Client: A phenylalanine on a strand sits among the helix and loop residues of the site I'm interested in, on a GCN5-related N-acetyltransferase from Bacillota.

The target sequence is: MNENYRIARLNIDSIKKYGALDLVWKIFEEFEAPDYPDEGIEEFRKFLDFETIKQKISRNEMFFWGCFSGDAIVGVIAARQPCHISLLFVNKEHHRRGIGRELFHTVTSFYAAAGIHQEITVHSSPYAVEVYHKLGFVDTDTEQLLNGIRFTPMKYILR

The starting minibinder, of 63 residues, is: DYDYIFDEIVEFLAKYDDEDTRYLRKLLAKLFEMIAKGENEEIIRKYKEKVIELYKKLKEKRQ

Predicted structure:
């Protein structure tokens, strides 16, 4: 059974209206936070602060896209300039439908059209490493620790 | 409107591929690099205006 969904750029108003940051936090809190140190959890909470995100968007430092099922947001991807994936979260009830892949391809298409072709980077959480590998990312270094957040730096080469 | 100016420019750049649009693409990519480096905000603003002005010129030329 095919699920009808759409992907759209989000602005400050639509992030608030559809609860995009609340979706990200809910997924993180339930599935990823239990294995993070408190320092890392607090850093992620601060990163998702609405006023912080609002400032980054207003300065064109980050772009957000959402995936929608009807009027409900079910997935979020965010990238910071020039093309670094900051967030990729999909509601678990909508997994195995290619939503993460479609969100990612929307980002690659946007930045390719903007003339950014060399690579797309991410700092993957330990739990997302396999997801990024399946999208075609490769590790660029071993796992790092910064401000209490463990991450693996990875890149994707645009074809 | 200003929230989505880059979506407009990107859609335009995806539609046309000639010397003028390649130049616009180069300027846009440079703008994103300047933002990423944390360049002075006034310098970024001026460069953003340059990008938008060129886009408007090229869009007008094709009408």

How do they meet?

Consultant: All the structures and binding outcomes here come from computation, and none from measurement. The binder's first two helices lie against target Phe63, Phe110, Tyr111, Ala113 and Ala114. Polar target residues complete the site: Arg9, Asn11, Arg59, Asn60, Glu61 and Gln81. Each round mutates the best design so far, the template, and is judged against it.

Client: What does Phe32Met do in the binder's second helix?

Consultant: Predicted affinity falls steeply. Phe32 rests against target Phe63, Gln81, Phe110, Tyr111 and Ala114, whereas with methionine the binder cannot be placed reliably. A flexible chain probably cannot replace a broad ring on this aromatic surface.

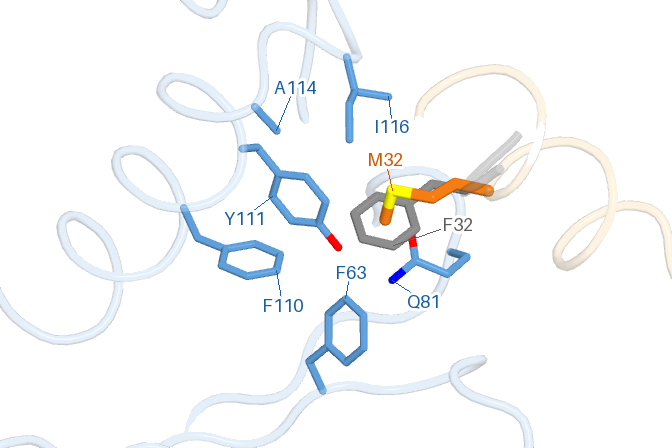
Phe32Met near target Phe63, Phe110 and Tyr111, with the old side chain gray, the new one orange and target residues blue. Each close-up shows one of several predicted models, with close polar atoms joined by dashes; the discussion ignores those that don't recur across predictions.

Client: And Ile35Asp, a turn further along?

Consultant: Predicted affinity is far lower. Ile35 lies against target Asn60, Glu61 and Gln81, and the variant has no dependable binding position. Aspartate presumably gives up nonpolar packing while bringing a negative charge close to Glu61.

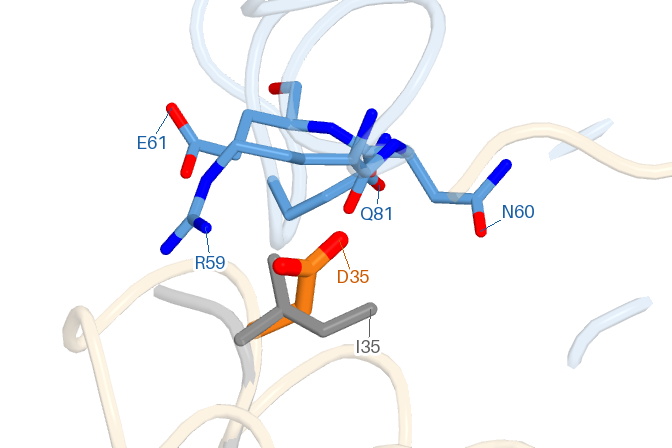
Ile35Asp, laid onto the template's pose, beside target Asn60, Glu61 and Gln81.

Client: What about Asp3Glu, in the binder's opening loop?

Consultant: It is predicted to be tolerated, and the template stays. Both acids touch and hydrogen-bond to target Asn11. Position 3 loses its backbone hydrogen bond to target Arg9, apparently at little cost.

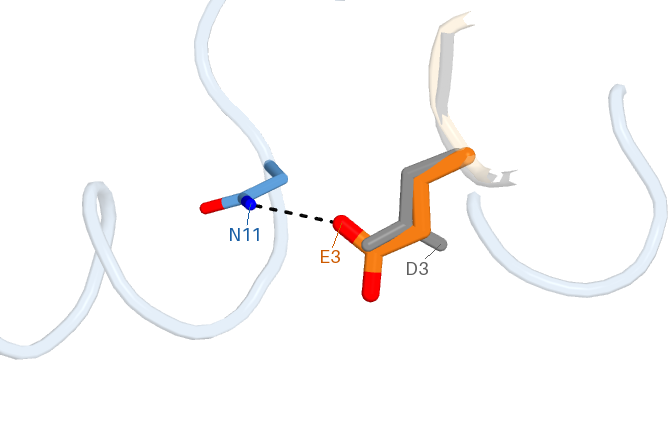
Asp3Glu beside target Asn11.

Client: How does Ala29Ser fare in the second helix?

Consultant: Predicted affinity rises, and this becomes the template. Alanine only grazes target Ala114, Gly115 and Ile116, while serine settles against Gly115. The added hydroxyl shows no hydrogen bond to the target, and so small a contact change leaves the gain unexplained.

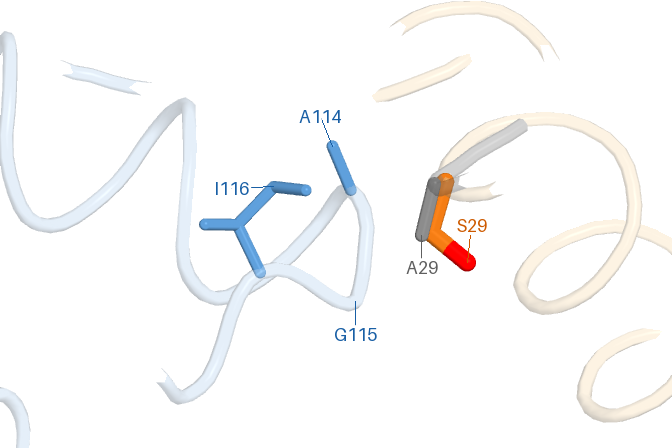
Ala29Ser with target Ala114, Gly115 and Ile116.

Client: What comes of Tyr4Glu + Phe6Tyr, in the opening loop and first helix?

Consultant: The pair is predicted to be severely damaging. In the template, Tyr4 touches target Arg9 and Asn11 and hydrogen-bonds to the latter, while Phe6 meets target Asn60 and Phe63. The variant yields no trustworthy complex. Removing one ring or burying a hydroxyl on the other could be responsible, and this round cannot separate them.

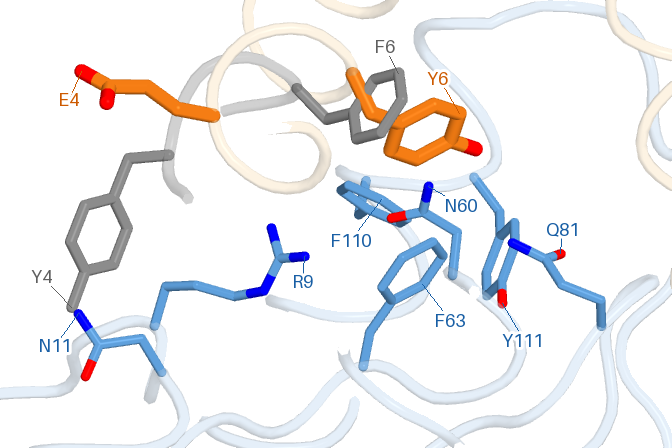
Tyr4Glu + Phe6Tyr near target Arg9, Asn11, Asn60 and Phe63.

Client: And Val10Ala, in the first helix?

Consultant: Predicted affinity falls sharply. Valine sits against target Phe110 and Ala113, and with alanine the binder's placement becomes uncertain. The two missing methyl groups probably supply necessary hydrophobic cover for that target helix.

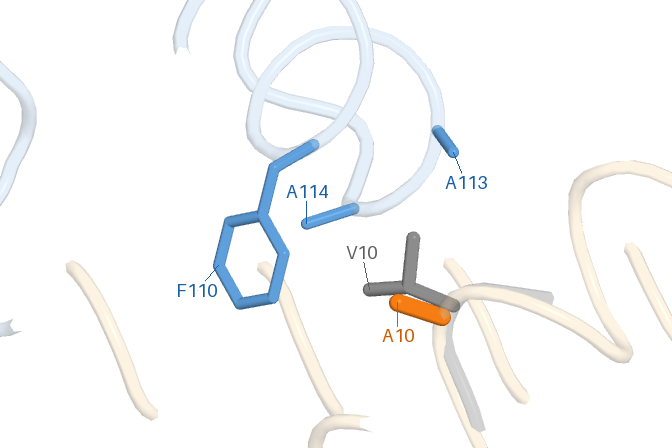
Val10Ala, laid onto the template's pose, with target Phe110, Ala113 and Ala114.

Client: What happens with Arg25Gln + Leu31Tyr, both in the second helix?

Consultant: Predicted affinity is higher, and both enter the template. Gln25 keeps arginine's hydrogen bond to the backbone of target Ala113 and its contacts with Ala114 and Gly115, though it no longer packs against Ala113. Leu31 has no lasting target contact, but Tyr31 hydrogen-bonds to target Asn60, while binder Lys48 loses its bond to that residue. Tyrosine may be the better partner for Asn60, but neither mutation can be credited alone.

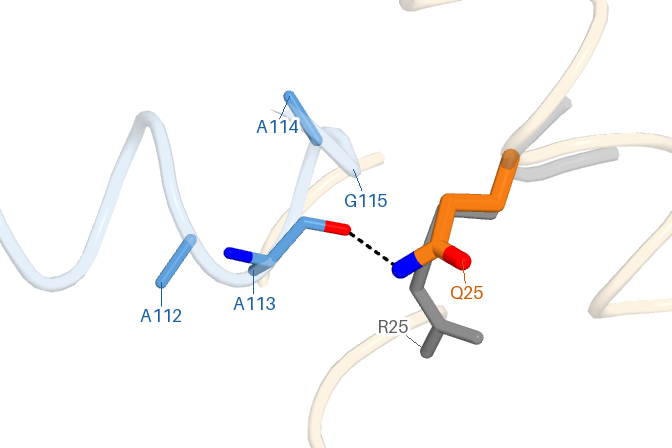
Arg25Gln with target Ala112, Ala113, Ala114 and Gly115.

Client: What does Ala36Gly do, further down that helix?

Consultant: It is predicted to be advantageous and is carried forward. Alanine presses on target Gln81 and Pro82, which glycine only brushes, and binder Phe32 gains contact with Pro82. Glycine usually costs helix stability, but removing the methyl here may let the nearby ring seat more fully.

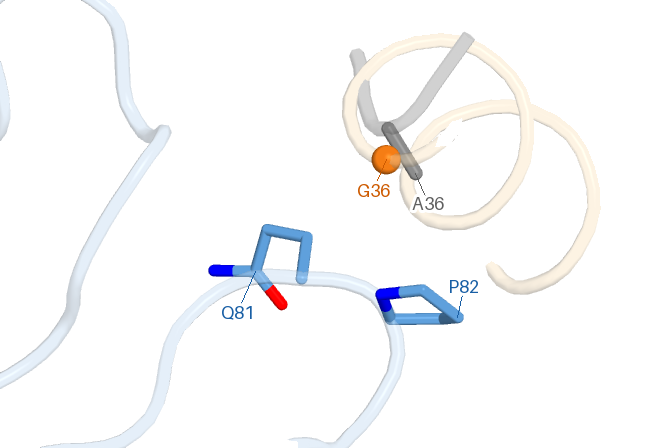
Ala36Gly beside target Gln81 and Pro82.

Client: How about Asp3Leu + Leu28Phe, in the opening loop and second helix?

Consultant: Predicted affinity is much lower. Leu3 gives up aspartate's hydrogen bonds to target Arg9 and Asn11 and meets Ser58, while position 28 still touches target Ala114. The whole binder shifts: its Tyr4 loses contact with Arg9 and its bond to Asn11, and its Val10 leaves Ala114. New hydrogen bonds to target Ile12, Asn60 and Gln81 apparently fail to compensate.

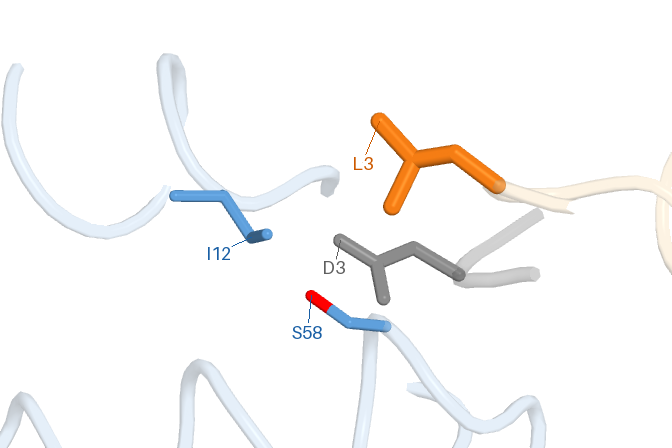
Asp3Leu, with the old binder laid onto the new pose, near target Ile12 and Ser58.

Client: And Leu28Phe by itself?

Consultant: Predicted affinity falls. Either side chain contacts target Ala114, and binder Leu13 gains target Ala113, but binder Asp3 lets go of target Asn11, and Tyr4 of target Arg9. The bulkier ring may nudge the binder enough to loosen its opening loop. The larger drop in the previous round suggests that Asp3Leu adds harm there.

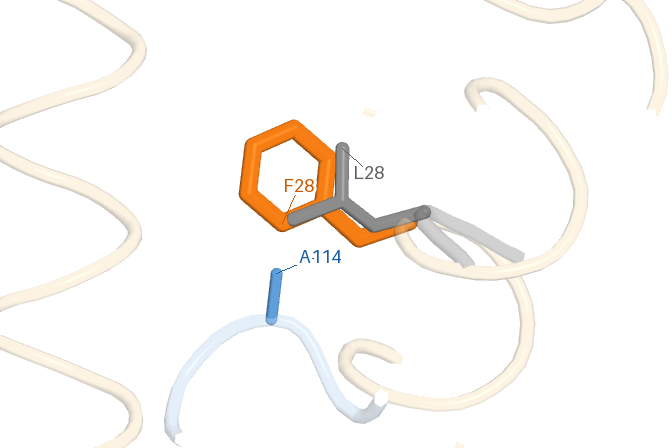
Leu28Phe beside target Ala114.

Client: What about Tyr2Asp + Leu28Phe?

Consultant: This combination is predicted to be damaging. Position 2, in the opening loop, has no persistent target contact with either side chain, and Phe28 stays on target Ala114. Binder Tyr4 loses its packing against target Arg9 and Asn11, and Val10 loses Ala114. Leu28Phe alone could account for the outcome.

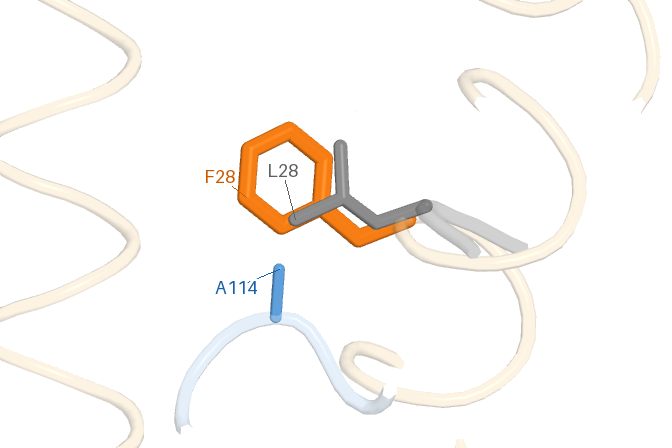
Leu28Phe in the double mutant, beside target Ala114.

Client: How does Phe6Asn + Val10Ile fare in the first helix?

Consultant: Predicted affinity falls a long way. Asn6 keeps contact with target Phe63 and adds hydrogen bonds to Arg9 and Asn60, while Ile10 touches target Phe110 and Ala114 as valine does. Binder Asp3, however, loses its hold on Arg9 and Asn11. The new polar bonds may not repay the loss of an aromatic ring, or isoleucine may crowd the interface.

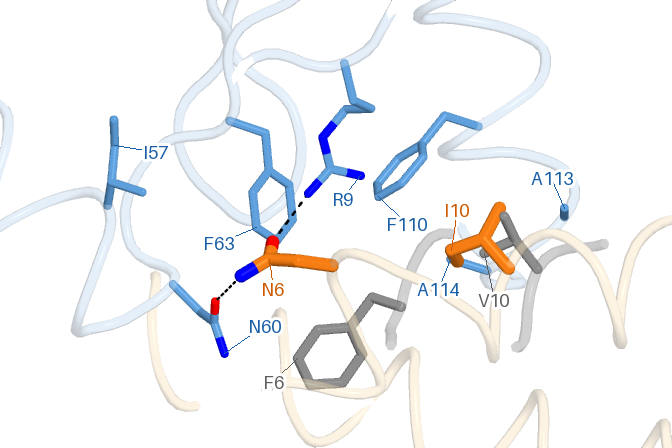
Phe6Asn + Val10Ile with target Arg9, Asn60, Phe63, Phe110 and Ala114.

Client: What does Ser29Lys do?

Consultant: Predicted affinity is about the same, so serine stays. Lysine trades the contact with target Gly115 for a light brush along Ala114, Gly115 and Ile116. Binder Phe32 gains target Ile116, and Val10 moves from Ala114 to Ala113. Close packing on Gly115 therefore seems dispensable at position 29.

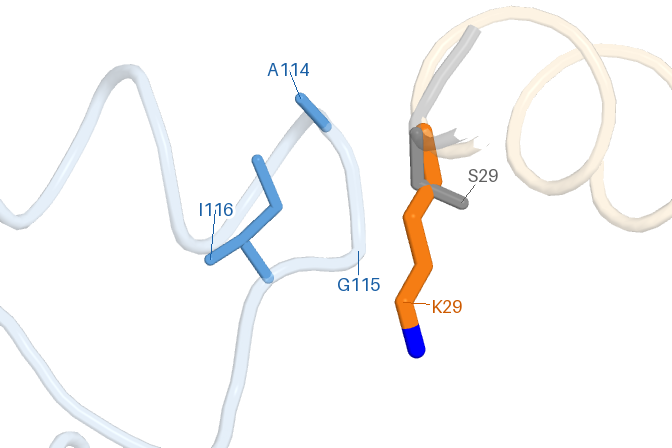
Ser29Lys with target Ala114, Gly115 and Ile116.

Client: And Glu33Lys, a charge reversal in the second helix?

Consultant: It is predicted to be tolerated, without displacing the template. Both side chains lie against target Pro82, and lysine also reaches Ile116. Binder Val10 gains target Ala113, while binder Glu41 loses its salt bridge to target Arg59. The contact at position 33 probably depends more on the carbon chain than on the charge.

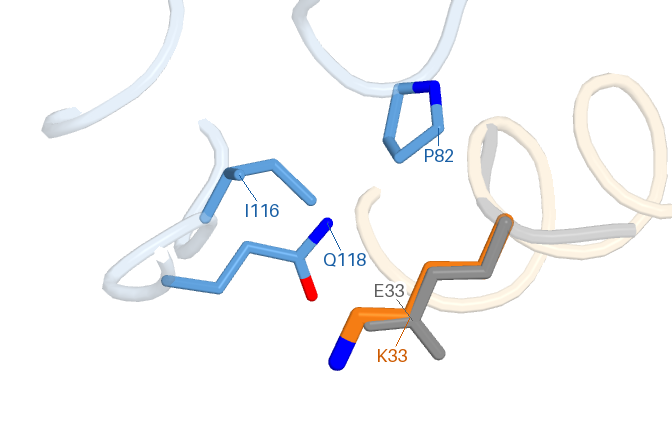
Glu33Lys near target Pro82, Ile116 and Gln118.

Client: What about Lys48Val, in the third helix?

Consultant: Predicted affinity is essentially unchanged, and lysine is kept. In this template Lys48 only skims target Asn60, so valine's lack of a stable contact probably sacrifices little. Binder Val10 again picks up target Ala113.

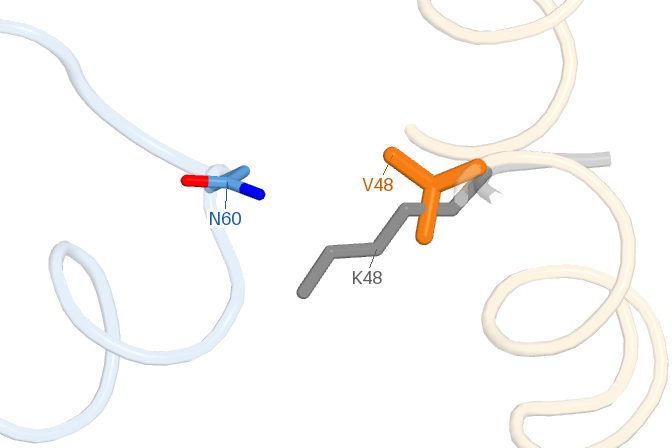
Lys48Val near target Asn60.

Client: What comes of Glu33Ser + Ile35Arg?

Consultant: Predicted affinity is far lower. In the template, Glu33 contacts target Pro82 and Ile35 contacts target Asn60, Glu61 and Gln81, but no credible arrangement emerges for the variant. Given Ile35Asp, a plausible reading is that position 35 needs compact nonpolar bulk more than either charge, although Glu33Ser may contribute.

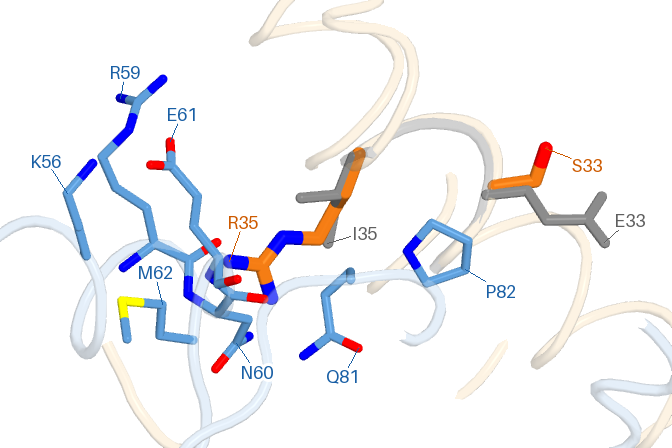
Glu33Ser + Ile35Arg, laid onto the template's pose, near target Asn60, Glu61, Gln81 and Pro82.

Client: And Asp3Phe + Phe32Tyr?

Consultant: Together they are predicted to be heavily damaging. Phe3 touches target Asn11 and Ile57 but lacks aspartate's hydrogen bonds. Tyr32 keeps target Phe63, Gln81 and Ala114 and adds Ile116, yet loses Pro82, Phe110 and Tyr111. Binder Tyr4, Phe6 and Val10 also shed contacts, though Gln25 gains a bond to the backbone of target Ala112. The hydroxyl may suit the hydrophobic patch poorly, but either mutation could drive the loss.

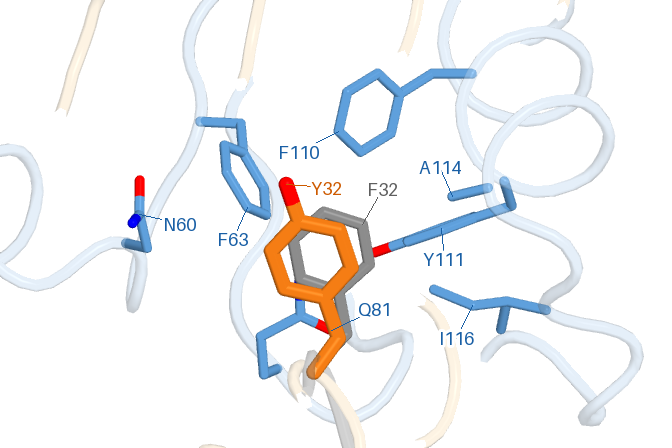
Phe32Tyr among target Phe63, Gln81, Phe110, Tyr111, Ala114 and Ile116.

Client: Which design comes out best overall?

Consultant: The one carrying Arg25Gln + Ala29Ser + Leu31Tyr + Ala36Gly. Its predicted affinity is far higher than the starting design's, and its interface is modelled with confidence.

Its sequence is: DYDYIFDEIVEFLAKYDDEDTRYLQKLLSKYFEMIGKGENEEIIRKYKEKVIELYKKLKEKRQ

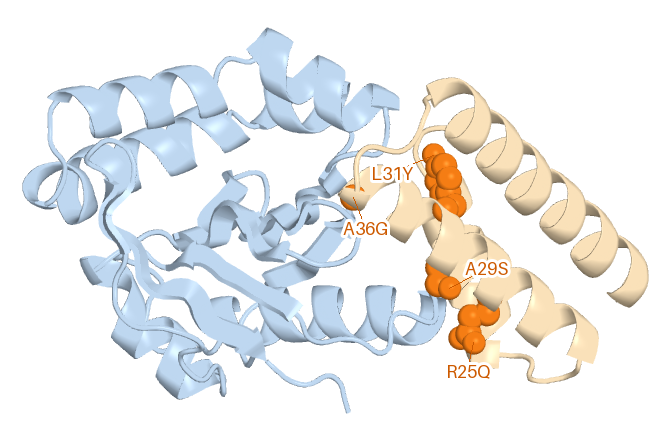
The whole final complex, with the target pale blue, the binder pale orange and side chains that differ from the start as orange spheres.

Client: So what does this target want from a binder?

Consultant: The predictions favor a closely fitted hydrophobic center. That means phenylalanine at binder position 32 against target Phe63, Phe110 and Tyr111, valine at 10 against Phe110, leucine at 28 on Ala114, and isoleucine at 35 beside Asn60, Glu61 and Gln81. Binder Phe6 also looks worth keeping, though that evidence comes only from paired mutations.

Around this center, they favor glycine at binder position 36, next to target Gln81 and Pro82, and serine or lysine over alanine at 29. Binder Gln25 and Tyr31 are favored as a pair, hydrogen-bonding to the target's Ala113 backbone and Asn60. Facing target Arg9 and Asn11, the best models keep an acid at binder position 3, along with Tyr4 and the untested Asp7 salt bridge. Binder positions 33 and 48 allow some freedom.

The predictions argue against replacing the ring at 32, shrinking 10, putting a bulky ring at 28 or placing a charge at 35. Less certainly, they also disfavor hydrophobic residues at 3 and polar groups at 6 or 32.